# Nanobody substitutions against a leucine-rich repeat protein

The target was Leucine Rich repeats (2 copies), from Symmachiella macrocystis.

Target sequence: MDHDFQRVVSIEGSANHLRPAANHLRWLRNVEYVLLREATDEDLAYIGQFTELKILDLRYCEKITDTGLQHLLSLTKVEDLDLSETAVTFDGVRQLYVLHNLQRLDLGGLELNEAQRDELQQALPGCEVTRY

Starting nanobody, numbered sequentially along the chain: QVQLQESGGGLVQAGGSLRLSCAVSGSFIYILSADWYRQAPGKQRELVASLTLGGNQIYADSVKGRFTITRDNAKNTVYLQMNSLKPEDTAVYYCHALLFVRGSPRSYQRYWGQGTQVTVSS

Here is the predicted structure of the unmutated complex.
């Protein structure tokens, strides 16, 4: 009856609820903001489809590891990525150096030594890397 | 243009309660995410609670069951109800918001309030 073009620009919720609808995510071309709770590495494969994404908030997704980060490398427009309280390590974070539009990266809960912090700052000089 | 104004801080005895408010004003379309952070002397700023437009909540483990974040979209105000306060809750509490802003080169912008002191005496 009423056929609106839905311009979905944001997705938020539990990954457990998103997973059953994953096949329908390919219709969403304009997503710019995603926040997920309880996400795993496999869930990030669906997120990698949102090539217009600017903000990805994965705080407290404790099951996200370095393996999952490979799915995010297609997100070339991402400006703001929050990985605080995930299971990523410094080696995983190095994969993100190709994301040249990053302006903010939150790595709270990850302990970095001085050399690791220096490497991050040199690789992502325009990015504010935050630790809490 | 955008301002975050915290209120409701103060001195309270252990076991007591406080309610913090953060009024968001200025030129923006909507609040995508609203957070409370805190920073105790000599420590790094830490997340306390977060609430998104869609109702998703995150709490630090240290405050779960004691603190509740809510928002009033009609007033563009975010609240933190703090119950069963402990001396270790003593900190400056900061409101933080991720806003969608019309017509900007960067449509998503983050703002911080000035902070409000919470002191819990034993």
């Amino acid at each position: 009856m009423d056929h609106d073009f839905q311009r979905v620009v944001s997705i938020e919720g539990s990954a457990n609820h998103l997973r059953p609808a994953a096949n329908h995510l390919r219709w969403l071309r304009n997503v710019e903001y995603v926040l997920l709770r309880e996400a795993t590495d496999e869930d990030l494969a669906y997120i990698g489809q949102f090539t217009e994404l600017k903000i990805l908030d994965l705080r407290y997704c404790e099951k996200i590891t370095d393996t999952g980060l490979q799915h995010l490398l297609s997100l070339t427009k991402v400006e703001d990525l929050d990985l605080s309280e995930t299971a990523v390590t410094f080696d995983g974070v190095r994969q993100l150096y190709v994301l040249h539009n990053l302006q903010r990266l939150d790595l709270g809960g990850l302990e970095l030594n001085e050399a690791q912090r220096d490497e991050l700052q040199q690789a992502l000089p325009g990015c504010e890397v935050t630790r809490y | 243009q955008v301002q975050l104004q915290e209120s409701g801080g103060g001195l309270v005895q252990a076991g007591g309660s406080l309610r913090l408010s953060c009024a968001v004003s200025g030129s923006f379309i909507y609040i995508l995410s609203a957070d409370w952070y805190r920073q105790a002397p000599g420590k790094q700023r830490e997340l306390v609670a977060s609430l998104t437009l869609g109702g998703n909540q995150i709490y630090a483990d240290s405050v779960k069951g004691r603190f509740t974040i809510t928002r009033d979209n009609a007033k563009n105000t975010v609240y933190l109800q703090m119950n069963s306060l402990k001396p270790e809750d003593t900190a400056v509490y900061y409101c933080h918001a991720l806003l969608f802003v019309r017509g900007s080169p960067r449509s998503y912008q983050r703002y911080w309030g000035q902070g409000t002191q919470v002191t819990v005496s034993s």

All the structures were modeled, so every effect on binding you will meet here is a prediction.

## Trial 1: L99→A/F100→Y

We begin in the binder's CDR3, where L99→A/F100→Y increased predicted affinity. Neither position touched the target steadily before or after, and binder D61 moved near the like-charged target E62, so the contacts did not explain the gain. This design became the template, the running best on which further substitutions were made.

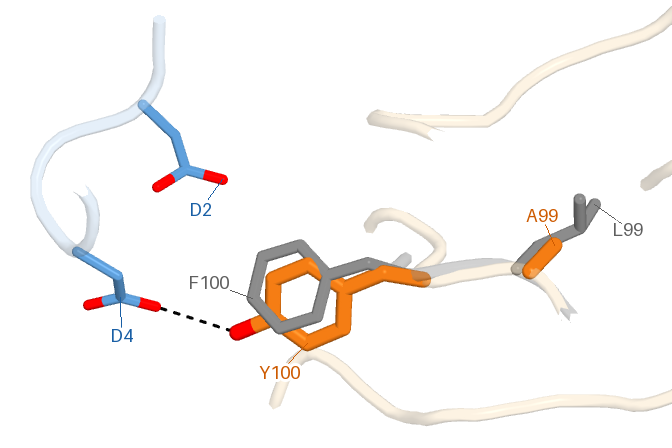
L99→A/F100→Y near target D2 and D4, with old side chains in gray, new ones in orange and target residues in blue. In every panel, a dashed line is a polar contact in that particular model; a bond that most other predictions lack is treated as absent in the text.

## Trial 2: L32→I/S33→P/I58→V/L98→H

These substitutions were predicted to weaken binding greatly, and the model could not place the binder reliably. In the template, L32 and L98 had rested against target Y33, and I58 against target Y60. Disturbing those nonpolar contacts may have hurt, as might a proline in CDR1. The template stayed.

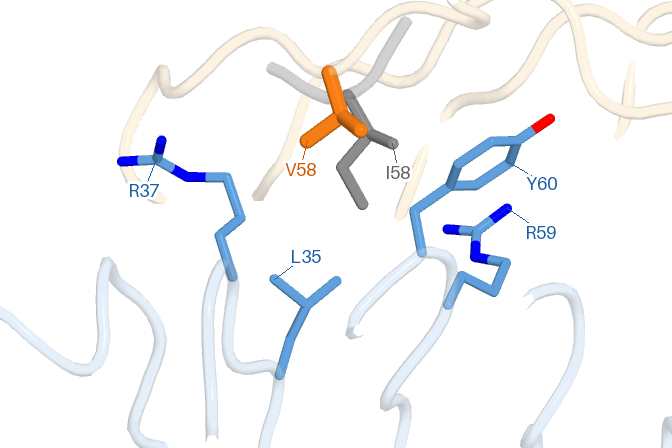
I58→V, overlaid on the template's pose, beside target L35, R37, R59 and Y60.

## Trial 3: Q57→R/Y108→D/R110→P

Predicted affinity fell sharply with this set, leaving no dependable complex. Look at the charges in CDR3: binder Y108 had hydrogen-bonded to target E32, which aspartate would tend to repel. Proline could not reproduce binder R110's salt bridge with target D80.

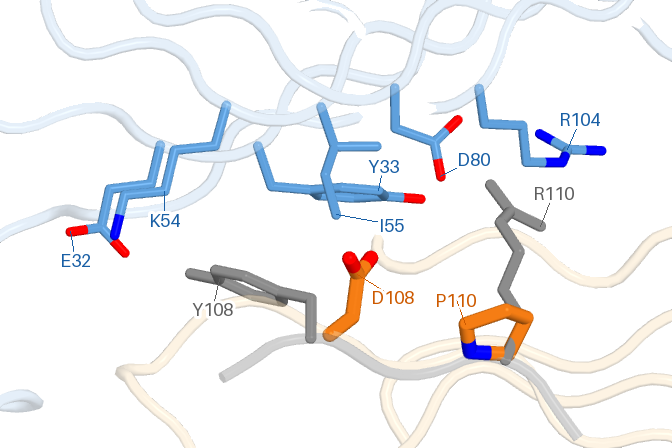
Y108→D/R110→P, overlaid on the template's pose, with target E32, I55, D80 and R104.

## Trial 4: S33→V/T52→S/N56→L/S107→P

Here the predicted effect was positive. In CDR2, serine 52 kept threonine's hydrogen bond to target E12. Position 56 traded its hydrogen bonds to target E12 and R37 for leucine's broader contact with E12, G13, L35 and R37. Binder V33 only grazed the target, and P107 made no lasting contact.

Covering that patch with a nonpolar side chain may have helped, but the substitutions came together, so we cannot credit any one. All four entered the template.

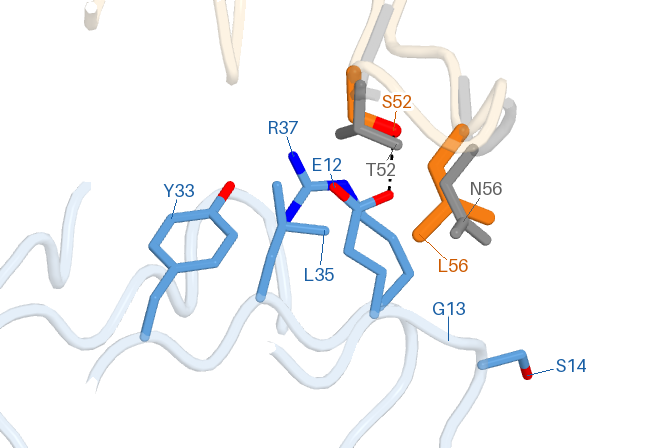
T52→S/N56→L among target E12, G13, L35 and R37.

## Trial 5: G55→A/R106→Y/Y108→W/R110→L

This combination was predicted to be severely damaging, and the binding arrangement became uncertain. Binder R106 had paired with target E79 and hydrogen-bonded to Q103, while binder R110 had paired with target D80. Removing both positive charges plausibly left those acids without partners.

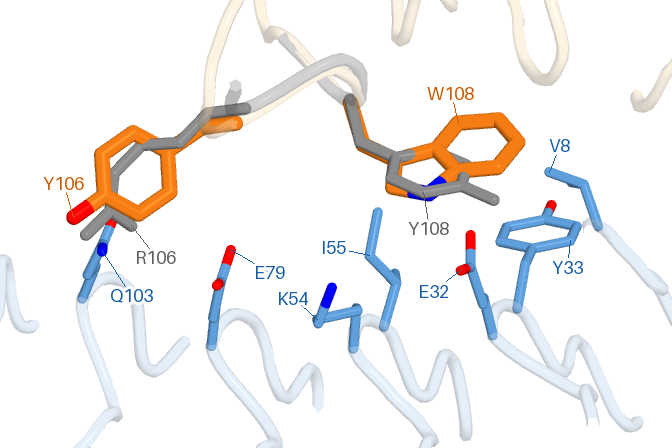
R106→Y/Y108→W, overlaid on the template's pose, near target E32, I55, E79 and Q103.

## Trial 6: L32→A/S52→M/L53→F/Y108→F

A large decrease in predicted affinity followed these substitutions, with no trustworthy placement. Think about hydroxyl groups: binder S52 had hydrogen-bonded to target E12, and binder Y108 to target E32. Methionine and phenylalanine lack that group, and alanine offered less surface to target Y33.

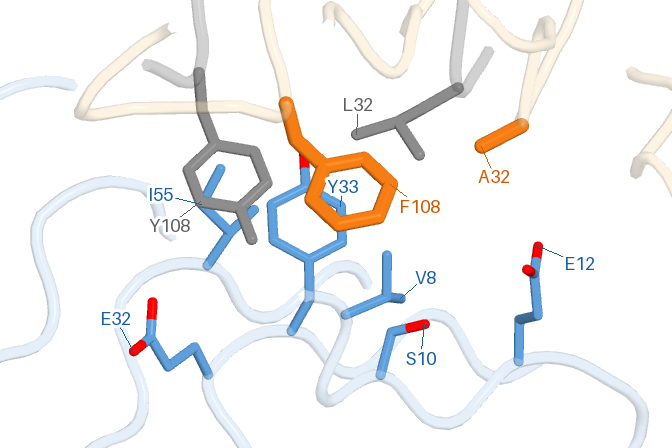
L32→A/Y108→F with target E12, E32, Y33 and I55.

## Trial 7: L32→I/S52→R/L53→G/L98→I

This set was predicted to diminish binding greatly, and its docking was unresolved. You might expect arginine to suit target E12, but it may have been too long for serine's place. Both binder leucines touching target Y33 also changed shape. We kept the trial 4 template.

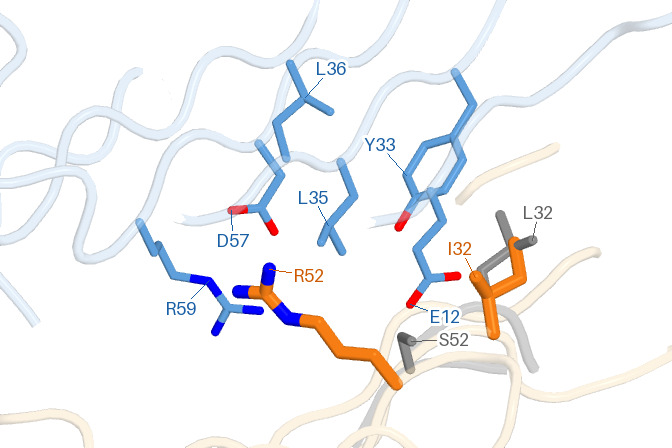
L32→I/S52→R near target E12, Y33, L35 and R59.

## Trial 8: L32→T/I58→A

Predicted affinity decreased with this pair. Binder T32 still met target Y33, but A58 reached only target R37 and Y60, where isoleucine had also covered R59. Binder Y108 lost its hold on target E32. Other binder residues picked up contacts with target R59 and L35, apparently too little to make up for the smaller side chains.

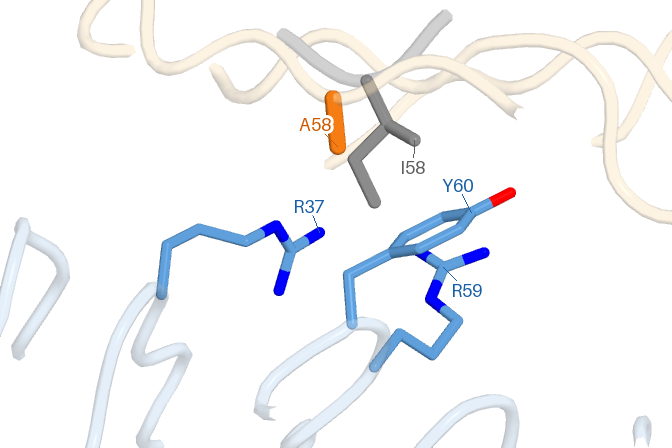
I58→A beside target R37, R59 and Y60.

## Trial 9: L32→R/G55→R/I58→V/R106→Q

The predicted effect of these substitutions was strongly negative, and the model settled on no convincing complex. Arginine replaced the binder's leucine against target Y33 and its glycine near target E12, possibly crowding both sites. Neutral glutamine at 106 could not form the salt bridge to target E79.

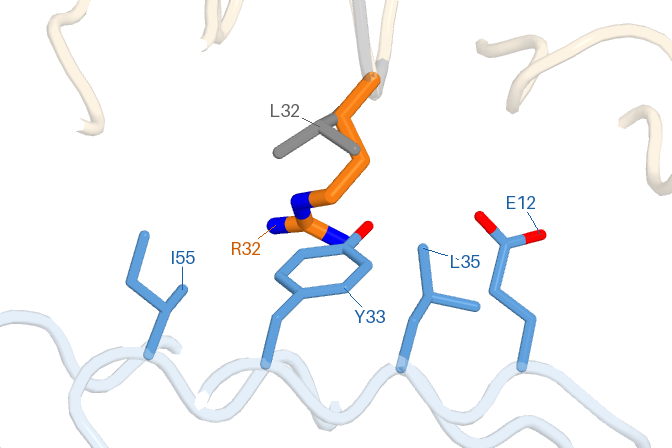
L32→R, overlaid on the template's pose, with target E12, Y33, L35 and I55.

## Trial 10: L32→I/D35→A/Y108→L

Together these were predicted to weaken binding severely, leaving the binder's position in doubt. D35 in CDR1 had formed a salt bridge with target R59, and binder Y108 a hydrogen bond with target E32. Nonpolar replacements could supply neither, a plausible reason for the drop.

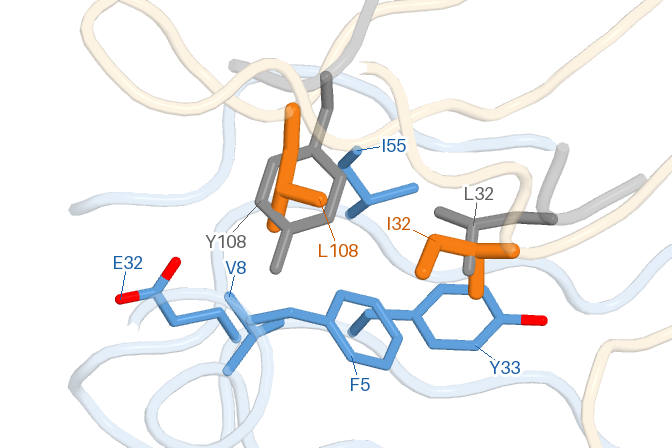
L32→I/Y108→L near target V8, E32, Y33 and I55.

## Trial 11: L32→I/S52→R/G54→L/Y108→F

Predicted affinity dropped steeply with this set, and no reliable geometry emerged. Target E12 had accepted hydrogen bonds from binder S52 and the backbone of G54. Enlarging both may have disturbed that arrangement, while phenylalanine at 108 lacked the hydroxyl for target E32.

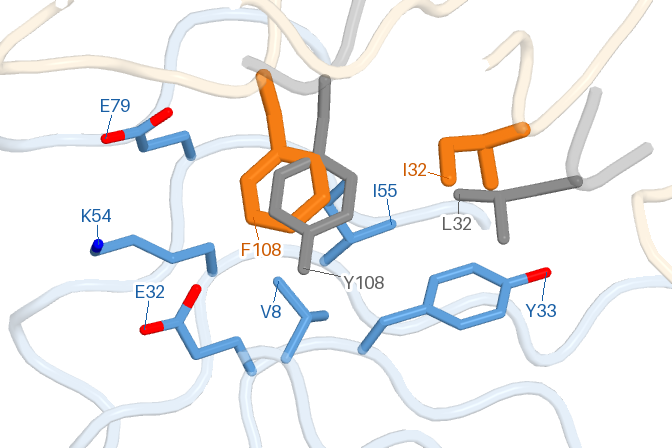
L32→I/Y108→F with target E32, Y33, K54 and I55.

## Trial 12: L32→V/I58→Y/Y108→K/R110→W

This variant was predicted to be highly damaging and could not be docked with certainty. Lysine could in principle pair with target E32, but it lacked the ring that had lain across target Y33 and I55. Tryptophan at 110 offered target D80 no charge.

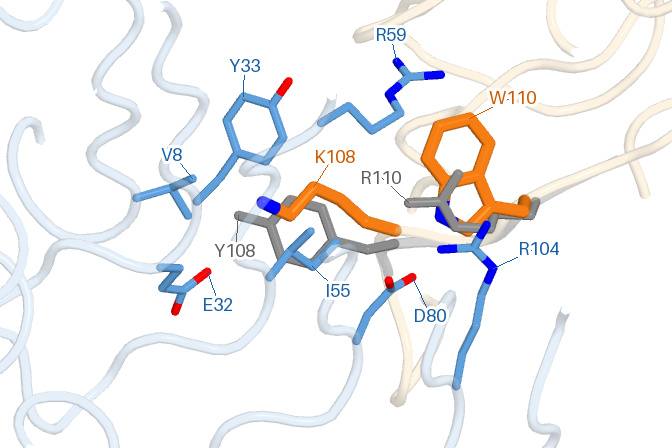
Y108→K/R110→W, overlaid on the template's pose, near target E32, I55, D80 and R104.

## Trial 13: S52→E/G54→I/I58→V/R110→M

These substitutions were predicted to diminish binding sharply, with no clear bound arrangement. Glutamate at binder position 52 would face target E12, exchanging a hydrogen bond for likely repulsion. Methionine kept much of R110's length but none of its attraction to target D80.

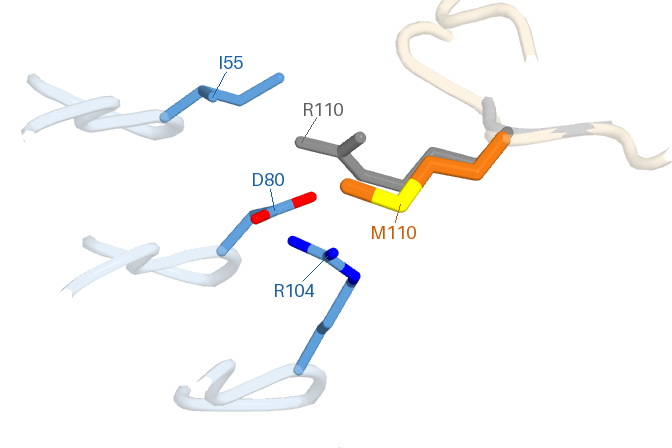
R110→M, overlaid on the template's pose, beside target I55, D80 and R104.

## Trial 14: G55→T/R110→Y

The pair brought a large decrease in predicted affinity and an unreliable complex. Binder R110 had sat near the like-charged target R104, so a neutral residue might seem welcome. Perhaps the salt bridge to target D80 mattered more, or perhaps CDR2 needed glycine's flexibility at 55. The template remained that of trial 4.

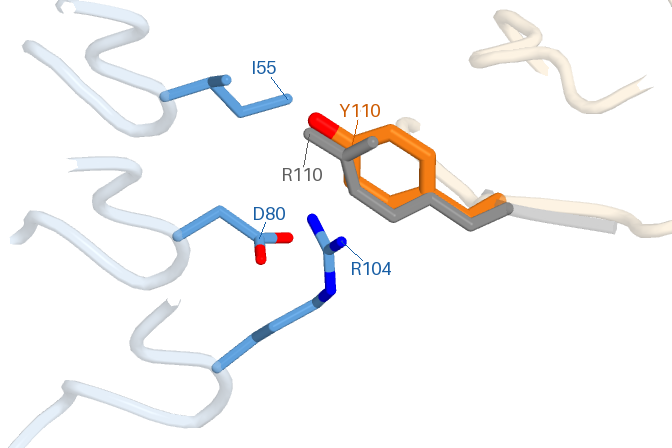
R110→Y with target I55, D80 and R104.

## Trial 15: G54→L/L56→Y/I58→Y

For this CDR2 set, the predicted effect was strongly negative. Binder L54 preserved the backbone hydrogen bond to target E12. However, Y56 lost leucine's contacts with target L35 and R37, and Y58 merely brushed target R37 and Y60. The rings seemed to fit this surface less well than the branched aliphatic side chains had.

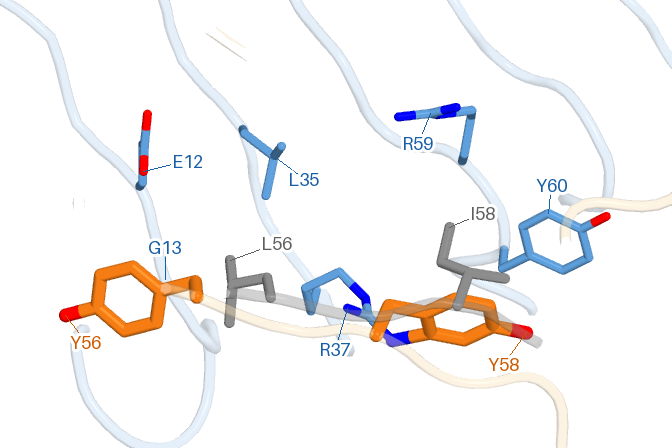
L56→Y/I58→Y near target E12, L35, R37 and Y60.

## Trial 16: Y30→E/L32→Y/L53→S

These substitutions were predicted to boost binding. In CDR1, E30 lay against target F5, whereas the old tyrosine had made no steady contact. Binder Y32 kept leucine's contact with target Y33, and S53, like its predecessor, only skimmed target E12.

Elsewhere, binder Y108 regained target K54, while binder Q44 and L98 left target Y132 and I55, respectively. Reaching F5 or pairing aromatic rings may have helped, though neither was tested alone. This became the template.

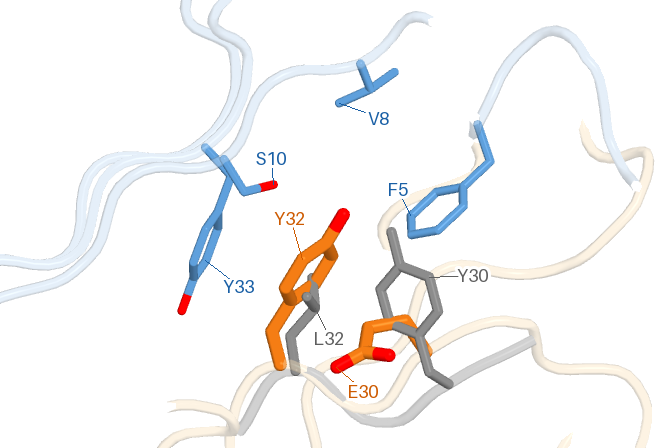
Y30→E/L32→Y with target F5, V8, S10 and Y33.

## Trial 17: I58→D/Y108→R

Predicted affinity decreased greatly with this pair. Notice that both made salt bridges: binder D58 with target R37, and binder R108 with target E32. But position 58 lost contact with target R59, and R108 approached the positive target K54. The new charge pairs apparently could not replace the fit of isoleucine and tyrosine.

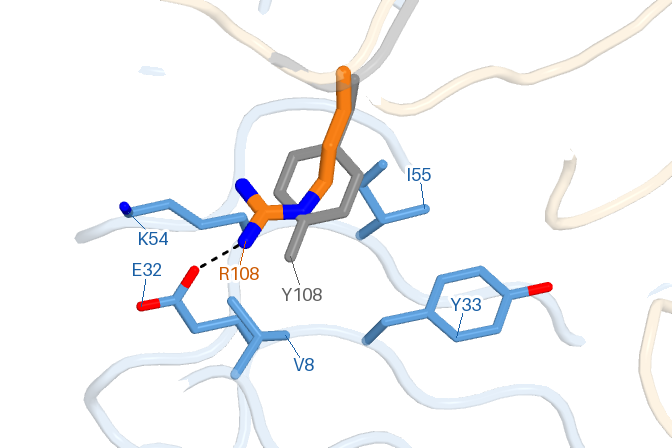
Y108→R among target E32, Y33, K54 and I55.

## Trial 18: S52→N/Y100→F/G103→Y

This set was predicted to weaken binding considerably. Binder N52 still hydrogen-bonded to target E12, but F100 lost tyrosine's contact with target F5, which Y103 only grazed. Binder I29 and E30 also left F5, suggesting that this part of the interface had loosened.

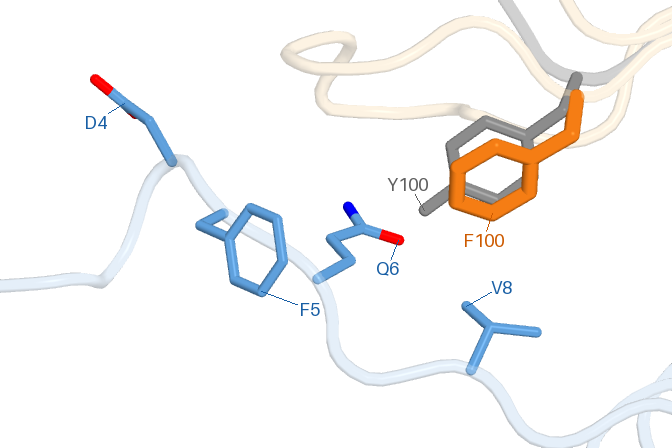
Y100→F near target D4, F5, Q6 and V8.

## What the predictions favored

The best design was the trial 16 template, carrying the substitutions of trials 1, 4 and 16. Its modeled interface was confident, and its predicted affinity was far above that of the start.

Final sequence: QVQLQESGGGLVQAGGSLRLSCAVSGSFIEIYVADWYRQAPGKQRELVASLSSGGLQIYADSVKGRFTITRDNAKNTVYLQMNSLKPEDTAVYYCHALAYVRGSPRPYQRYWGQGTQVTVSS

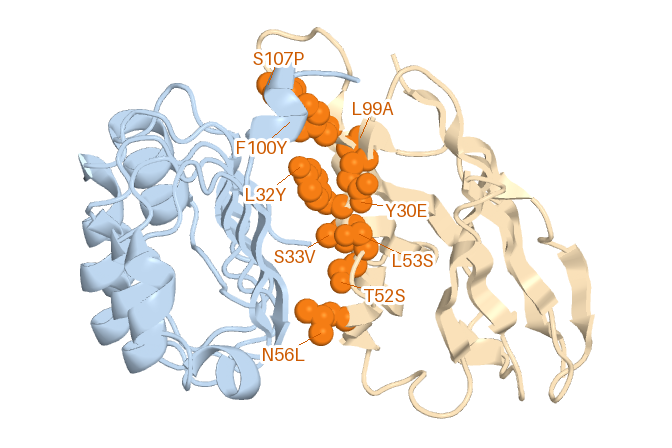
The final complex, with the target in pale blue, the binder in pale orange and side chains that differ from the start as orange spheres.

So what did this target want? The predictions favored complementary charges, with binder D35 facing target R59 and binder R110 facing target D80. They favored compact hydrogen-bonding residues in CDR2: S50 for target R59, and S52 and the G54 backbone for target E12. Beside these, aliphatic L56 and I58 covered the target surface around L35, R37, R59 and Y60.

In CDR3, Y108 supplied both a hydroxyl for target E32 and a ring against target K54 and I55, while R106 hydrogen-bonded to target Q103. Binder Y32 and L98 met target Y33, and binder I29, E30 and Y100 gathered around target F5. Framework residues Y37, R45 and W112 rested against target Y132.

The predictions argued against enlarging binder positions 52, 54 and 55, or replacing I58, Y108 or R110, even for a new salt bridge. Every trial changed several residues, so these cautions rested on recurring patterns rather than isolated tests.